User: The target is an acyltransferase from Chromatiaceae.

Target sequence: MISAHIRPQPLETRTSIRDAGIALATQARRELLIFGPHLEPDLYDQPPLLEAIRRLALERPDLPVRILLNETRNALQQGPRLVELARRLTSRIAIRRSGEDDRTRIDAFLVVDTQGYVQRQRADGQRARTAAADAPEARRLRETFMQMWARSDNDSEIERLYL

Starting minibinder sequence: SSLEQLTAIAKMPNALTDIYEKQGKNPTEEQVLALFKKYSEYFPEDFFESQSKELLKNFKSYIDDLDDDDDD

In silico complex, binder last:
């Protein structure tokens, strides 16, 4: 394998996971999907990511930003700027709690435009895989995300985040 | 750095989509290589021959998916 950068690459620190997610989100034109255990502030409470999310949300009308979390109880404390942005742009940014059967998952991933992704087998770890242009794997992750999204619910606890 | 390489590759699907929209057909390997040369300081020279073909292949798959995206 000659390619180090089109094919999936390892990431071995949370800083690199954060930075890869920002790099991919900055280029998003169609959608940004985030699945994880909670709203991990070291990865997602980052001004460049918020700027990328805001830009995408303003450019696309049909819910381009979807965030699916196993636990939402502390989301306002973890990502107050992102929760505030989602509150203002409810047709563009949605935060949901995953369904009961999906909450046992220990992985996490971010997918952009059915092209790029950052995928962690263990969300609490420092290892991940990333690719900027791997459409087949990005499609598989997107399909997994959308199945979980369809099983998720609009929990009244999530609505309280907007108060 | 590897972040700079990731960032450069992340721009290429959009650049290829722009070419596709302007000319009404998939980018050529020459056009993909020209994009790689634009960012050549971040990549080894032997990277371009195999990677331009792979990127074009992935882009064709991406474009085919867009054509199937009528229900949204």
């Amino acid at each position: 394998m000659i390619s180090a950068h089109i094919r999936p690459q390892p990431l071995e620190t949370r800083t690199s996971i954060r930075d890869a997610g920002i790099a991919l989100a900055t280029q998003a034109r169609r959608e940004l999907l985030i699945f994880g255990p909670h709203l991990e502030p070291d990865l997602y409470d980052q001004p460049p990511l918020l700027e990328a999310i805001r830009r995408l949300a303003l450019e696309r009308p049909d819910l381009p930003v979807r965030i699916l979390l196993n636990e939402t109880r502390n989301a306002l404390q973890q990502g107050p700027r992102l929760v505030e942005l989602a509150r203002r742009l409810t047709s563009r940014i949605a935060i949901r709690r995953s369904g009961e059967d999906d909450r046992t998952r220990i992985d996490a991933f971010l997918v952009v435009d059915t092209q790029g992704y950052v995928q962690r087998q263990r969300a609490d770890g420092q290892r991940a895989r990333t690719a900027a242009a791997d459409a087949p794997e990005a499609r598989r992750l997107r399909e997994t995300f959308m199945q979980m999204w369809a099983r998720s619910d609009n929990d009244s606890e999530i609505e309280r985040l907007y108060l | 750095s590897s972040l700079e390489q990731l960032t450069a590759i992340a721009k290429m699907p959009n650049a290829l989509t722009d070419i596709y929209e302007k000319q009404g057909k998939n980018p050529t390997e020459e056009q993909v290589l020209a994009l790689f040369k634009k960012y050549s300081e971040y990549f080894p020279e032997d990277f371009f021959e195999s990677q331009s073909k792979e990127l074009l292949k992935n882009f064709k798959s991406y474009i085919d998916d867009l054509d199937d995206d009528d229900d949204d």

All structures and binding outcomes here are computational estimates, and none has been measured.

What does the binder substitution S61E do?

Reply: Predicted affinity stays about the same. Ser61, in the binder's third helix, only grazes the target's Ala135 and Arg139. Glutamate reaches target Pro136 but forms no salt bridge with the nearby arginine. The starting design remains the template, the best design so far, on which the next step builds.

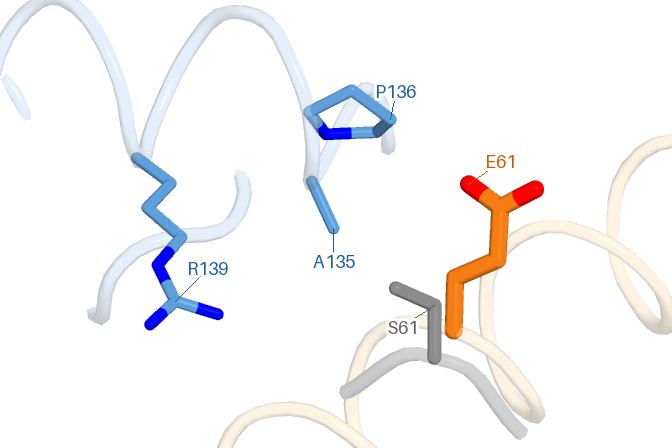
S61E is shown with the old side chain in gray, the new one in orange, and target Ala135, Pro136 and Arg139 in blue. Throughout, dashed lines are the polar contacts of just the one model drawn; some don't hold up in repeat predictions, and the text doesn't count them.

User: What about Q51L, in the same helix?

Reply: It comes out level in the prediction and is not kept. Glutamine and leucine both rest against target Ile6. The pose shifts, with binder Ala10 gaining target Ala23 and Leu24 while binder Ile9 loses target His5 and Ala132, so gains and losses may cancel.

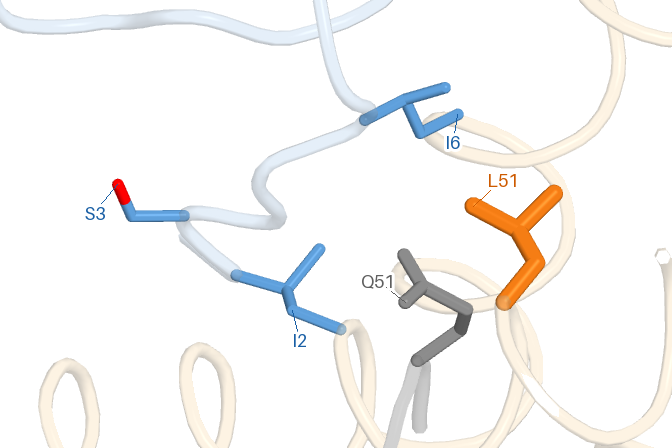
Q51L is shown with target Ile2, Ser3 and Ile6.

User: How does N14Y fare in the first helix?

Reply: Little change in affinity is expected, so the template stands. Binder Asn14 hydrogen-bonds to target Arg29 and the backbone of Gln27. In a shifted pose, tyrosine lies against both and bonds to target Asp113 instead, apparently an even exchange.

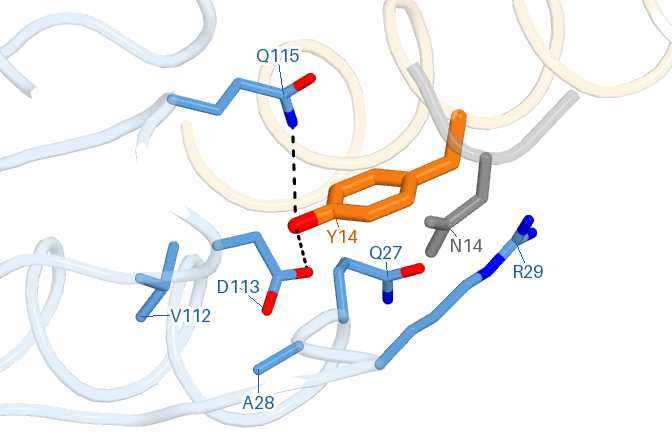
N14Y appears beside target Gln27, Arg29 and Asp113.

User: And L66E, toward the end of the third helix?

Reply: The prediction is a tie, and Leu66 stays. Leucine leans on target Arg30, whereas glutamate makes a salt bridge with it. The attraction may only repay the cost of drawing the charged groups away from water.

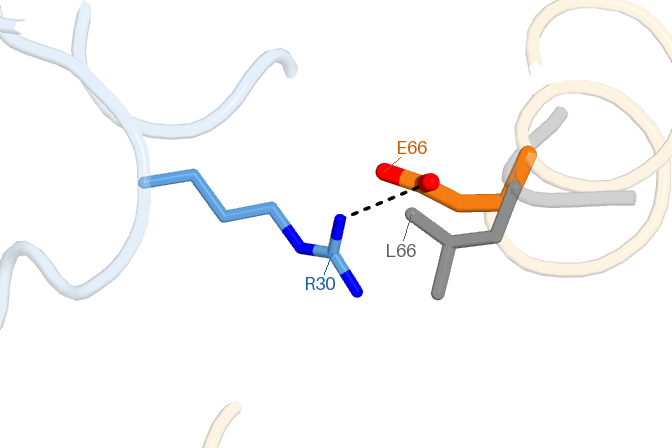
L66E is drawn with target Arg30.

User: What happens with E54W?

Reply: It neither leads nor trails in the prediction and is set aside. Glu54, on the binder's third helix, touches target Ile6. Tryptophan also reaches target Arg7, Pro8 and Asp134 and hydrogen-bonds to the Ala133 backbone. However, binder Asn58 loses its own bond to that backbone, one of several losses that could offset the added surface.

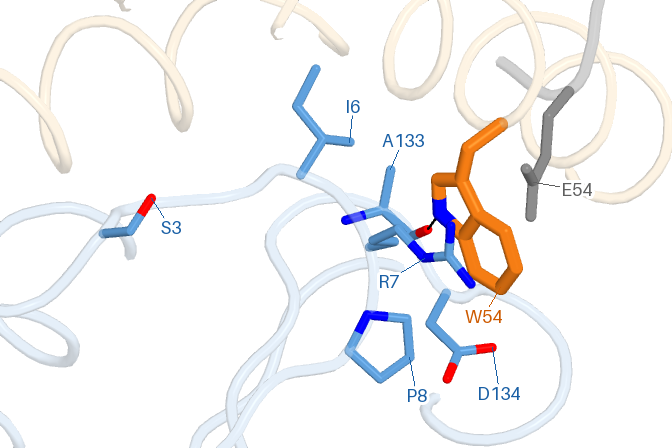
E54W is shown among target Ile6, Arg7, Pro8, Ala133 and Asp134.

User: Does S50A change anything?

Reply: Expected affinity holds steady, and so does the template. Neither serine nor alanine keeps a consistent contact with the target from this third-helix position, which probably explains the indifference.

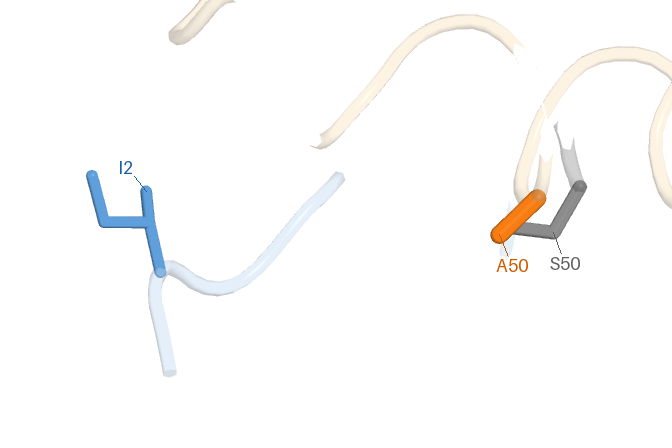
S50A appears with target Ile2.

User: What does L55G do?

Reply: It comes out about even in the prediction and is not adopted. Leu55, in the binder's third helix, sits against target Ile6. Glycine gives up that contact, and the binder takes a different pose, so the tie says little about the leucine's value in the original arrangement.

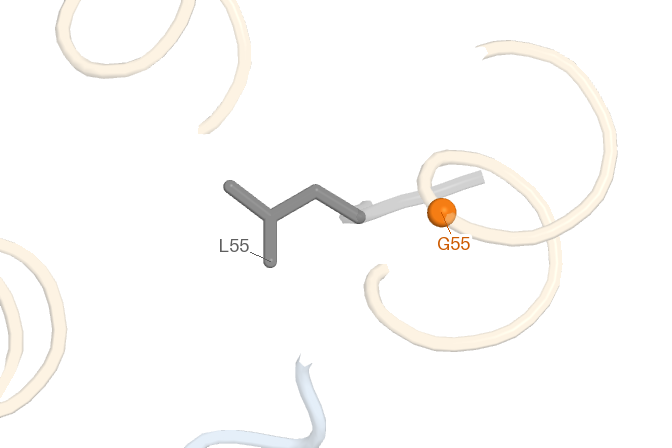
L55G is shown with the old binder laid onto the new pose.

User: Back in the first helix, what about P13N?

Reply: This comes out far ahead in the prediction and becomes the template. Binder Pro13 simply rests against target Gln115. Asparagine keeps that contact and hydrogen-bonds to both Gln115 and the target's Ala132 backbone, while the backbone of binder Asn14 gains a bond to target Arg29. Proline restricts the backbone and has no amide hydrogen to donate, so it plausibly suits this polar spot poorly. This step alone cannot separate removing proline from adding asparagine.

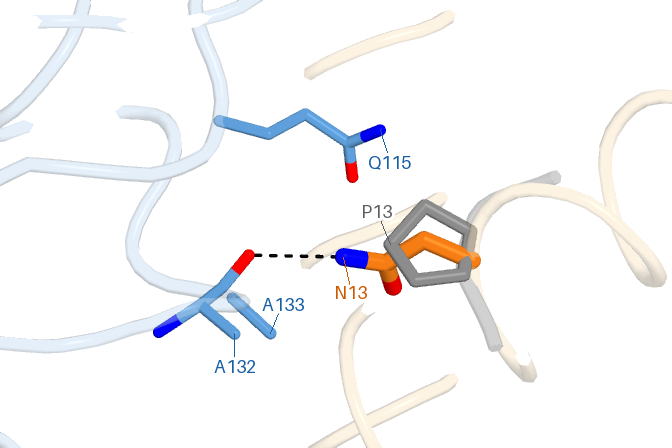
P13N is drawn with target Gln115, Ala132 and Ala133.

User: How does L6W compare with that template?

Reply: It is expected to reduce affinity sharply and is discarded. Leu6, on the binder's first helix, nestles among target Ala20, Leu24, Thr130, Ala131 and Ala132, a largely nonpolar patch. With tryptophan, the binder cannot be placed reliably, so there are no new contacts to interpret. The ring is probably too bulky for the site.

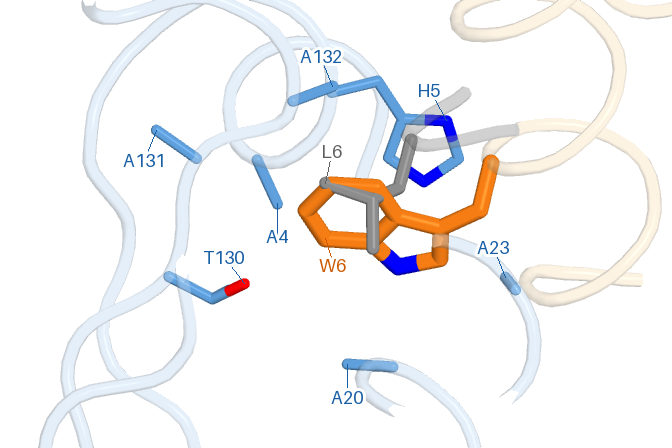
L6W appears with target residues including Ala20, Thr130, Ala131 and Ala132.

User: And L3E, a turn earlier?

Reply: The design falls far behind in the prediction, so binder Leu3 stays. Both side chains touch target Asp19, but glutamate puts one negative charge beside another, making repulsion a likely cause. Elsewhere, binder Asn58 loses its backbone bond to target Asp134 and its packing with Asp134 and Ala135, which may add to the cost.

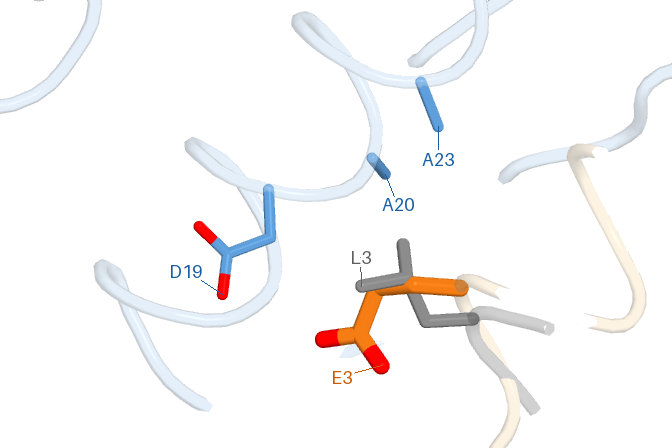
L3E is shown beside target Asp19, Ala20 and Ala23.

User: What comes of L66Y?

Reply: No real change in affinity is predicted, and the template is unchanged. Tyrosine keeps leucine's contact with target Arg30 and adds target Thr114. Together with the earlier glutamate result, this suggests a tolerant position.

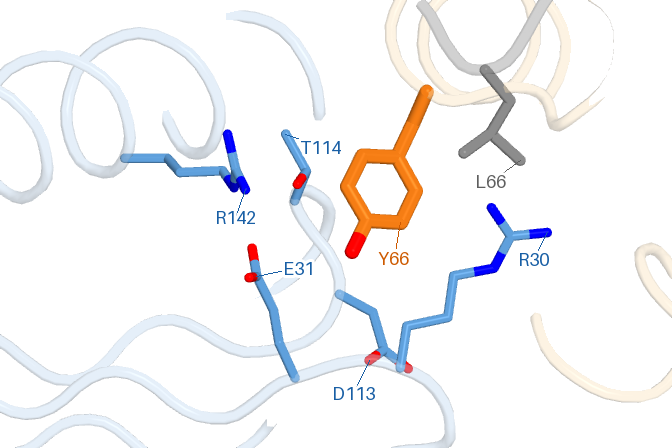
L66Y is drawn with target residues including Arg30 and Thr114.

User: What about N58A, in the third helix?

Reply: It comes out behind in the prediction and is dropped. In the template, binder Asn58 lies along target Ala133, Asp134 and Ala135, hydrogen-bonding to the backbone of the latter two and to target Gln115. Alanine merely brushes Ala133. A loop's exposed backbone offers partners for an amide that a methyl group cannot use, which likely accounts for the loss.

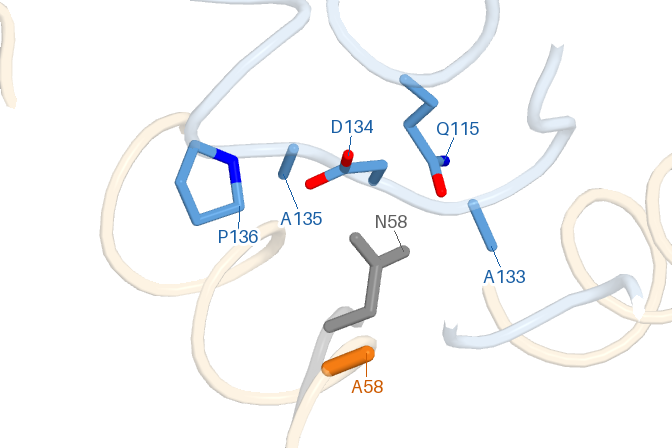
N58A appears with target Gln115, Ala133, Asp134 and Ala135.

User: How does S61D do?

Reply: Modelled affinity is essentially unchanged, so binder Ser61 remains. Aspartate, like serine, only skims target Ala135 and Pro136. Neither acidic residue tried here seems to find a useful partner.

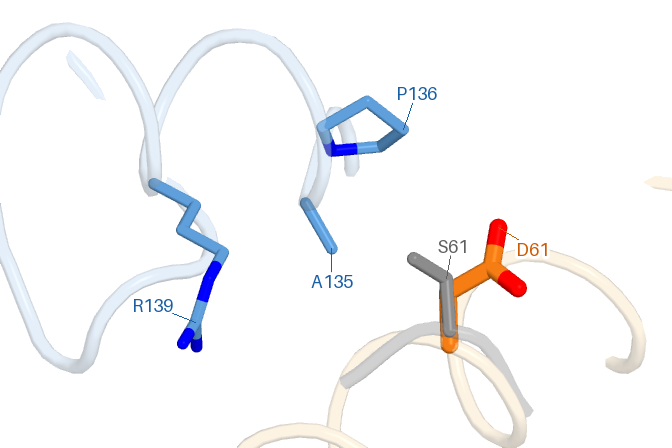
S61D is shown near target Ala135, Pro136 and Arg139.

User: What is the result of L6V?

Reply: A large reduction in affinity is expected, and the template keeps Leu6. Of the target patch that leucine covers, valine holds only Leu24, losing Ala20, Thr130, Ala131 and Ala132. New contacts elsewhere, including a bond from binder Asn14 to target Gln27, do not compensate. Since both a larger and a smaller nonpolar residue fall far behind, the site appears to select for leucine's length and shape.

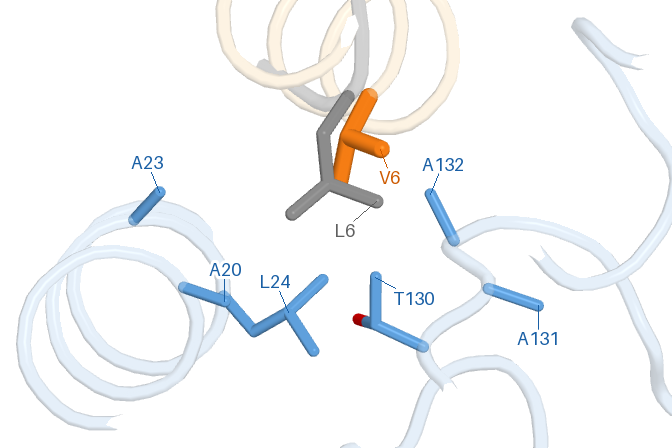
L6V is drawn with target Ala20, Leu24, Thr130, Ala131 and Ala132.

User: And F47V, early in the third helix?

Reply: It is expected to enhance affinity, and it joins P13N in the template. Binder Phe47 lies against target Ala4 and His5, whereas valine hardly reaches target Ser3. Phe36, in the binder's second helix, gains contact with target Ile6, while binder Asn58 loses some packing. Removing the ring may let the binder settle differently, but the contacts do not clearly explain the gain.

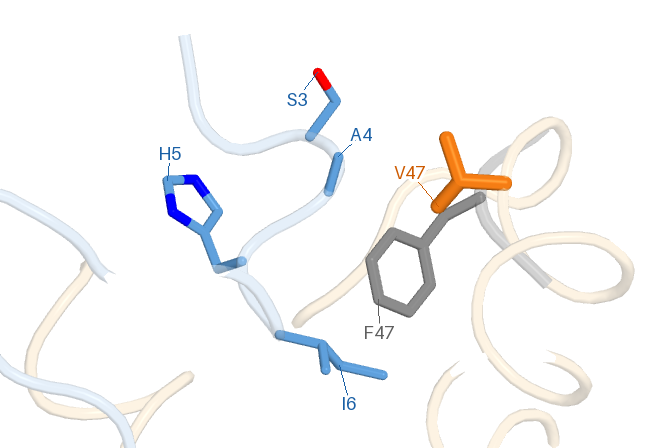
F47V appears beside target Ser3, Ala4, His5 and Ile6.

User: What does E54Q do on that template?

Reply: The two designs come out level in the prediction, so binder Glu54 stays. Glutamine touches target Ile6 just as glutamate does, suggesting that the charge matters little. Binder Phe36 loses its contact with target Ile6 at no evident cost.

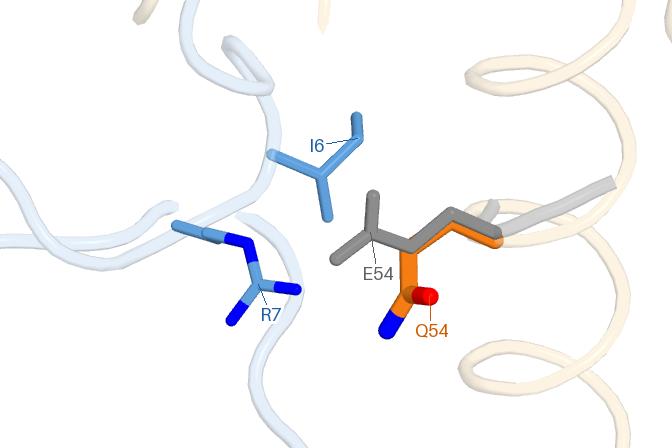
E54Q is shown with target Ile6 and Arg7.

User: How about N13S?

Reply: Predicted affinity barely moves, and the template retains Asn13. Serine gives up asparagine's bonds to target Gln115 and the Ala132 backbone, making only glancing contact, while binder Asn58 gains a bond to the target's Ala133 backbone. That bond may compensate, or the earlier gain at position 13 may owe more to removing proline than to asparagine's particular bonds.

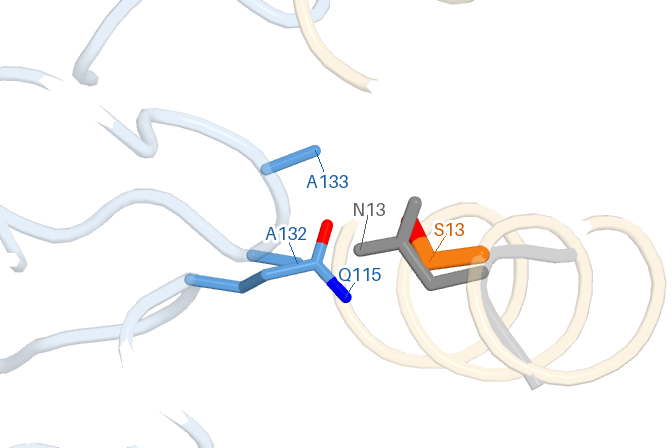
N13S is drawn with target Gln115, Ala132 and Ala133.

User: What happens with E45P?

Reply: It makes no appreciable difference in the prediction and is not carried forward. Neither residue has a lasting contact with the target. The position lies near the start of the binder's third helix, where proline is generally easier to accommodate than mid-helix.

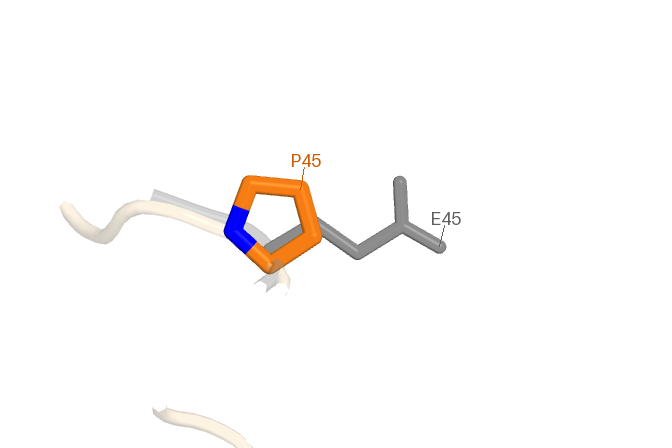
E45P is shown with no target residue close enough to draw.

User: And Y62V?

Reply: Affinity is expected to stay much the same, so the template keeps Tyr62. Valine preserves the contact with target Gln115 from the third helix, suggesting that the ring is dispensable. Binder Asn13 loses its bond to Gln115, and binder Phe36 and Leu55 lose touch with target Ile6, all without a clear penalty.

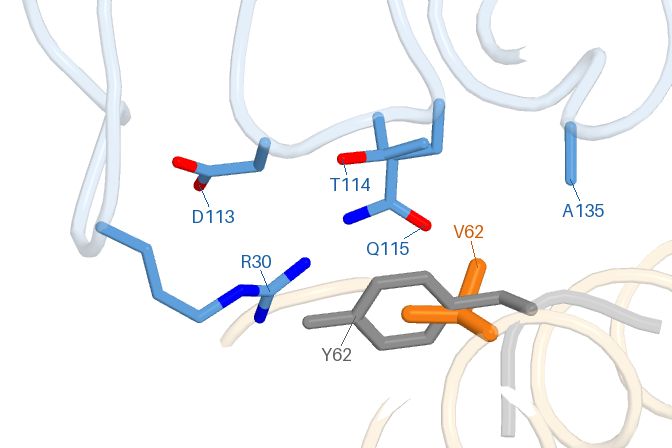
Y62V appears with target residues including Arg30, Thr114 and Gln115.

User: Which design is best overall, and what does this target want from a binder?

Reply: The template carrying P13N and F47V is best, coming out far ahead of the start in the prediction, with a confidently modelled interface.

Final sequence: SSLEQLTAIAKMNNALTDIYEKQGKNPTEEQVLALFKKYSEYFPEDVFESQSKELLKNFKSYIDDLDDDDDD

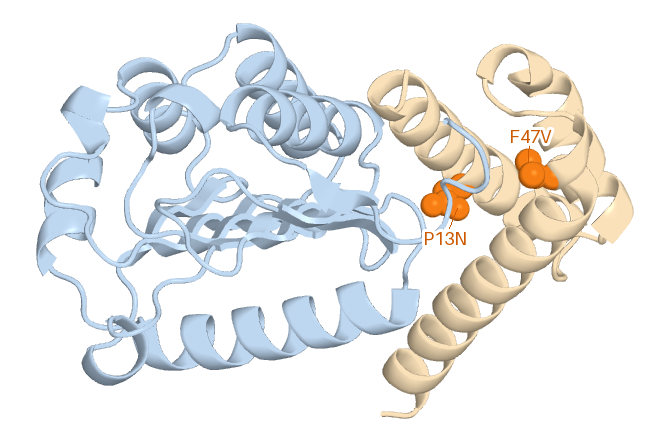
The final complex shows the target in pale blue and the binder in pale orange, with the side chains changed by P13N and F47V as orange spheres.

The predictions favor a binder anchored through its first and third helices. Position 6 is best as leucine, fitted against target Ala20, Leu24, Ala131 and Ala132, where both tryptophan and valine cost heavily. Position 3 favors leucine over a negatively charged glutamate beside target Asp19. Position 58 favors asparagine, whose amide can bond to target Gln115 and the backbone of Asp134 and Ala135, over alanine.

At binder position 13, the predictions prefer a small polar residue, asparagine or serine, to proline. At 47, near the target's N-terminus, they prefer valine to phenylalanine. Binder Asp18 and Asp65 form modelled salt bridges with target Arg29 and Arg139, respectively, though no step tests their worth.

Binder positions 54, 61, 62 and 66 tolerate the substitutions tried, and extra contacts there bring no predicted gain. The predictions instead favor preserving the fit of Leu6 and the bonds of Asn58, while avoiding an acid at 3, proline at 13 and a bulky ring at 47.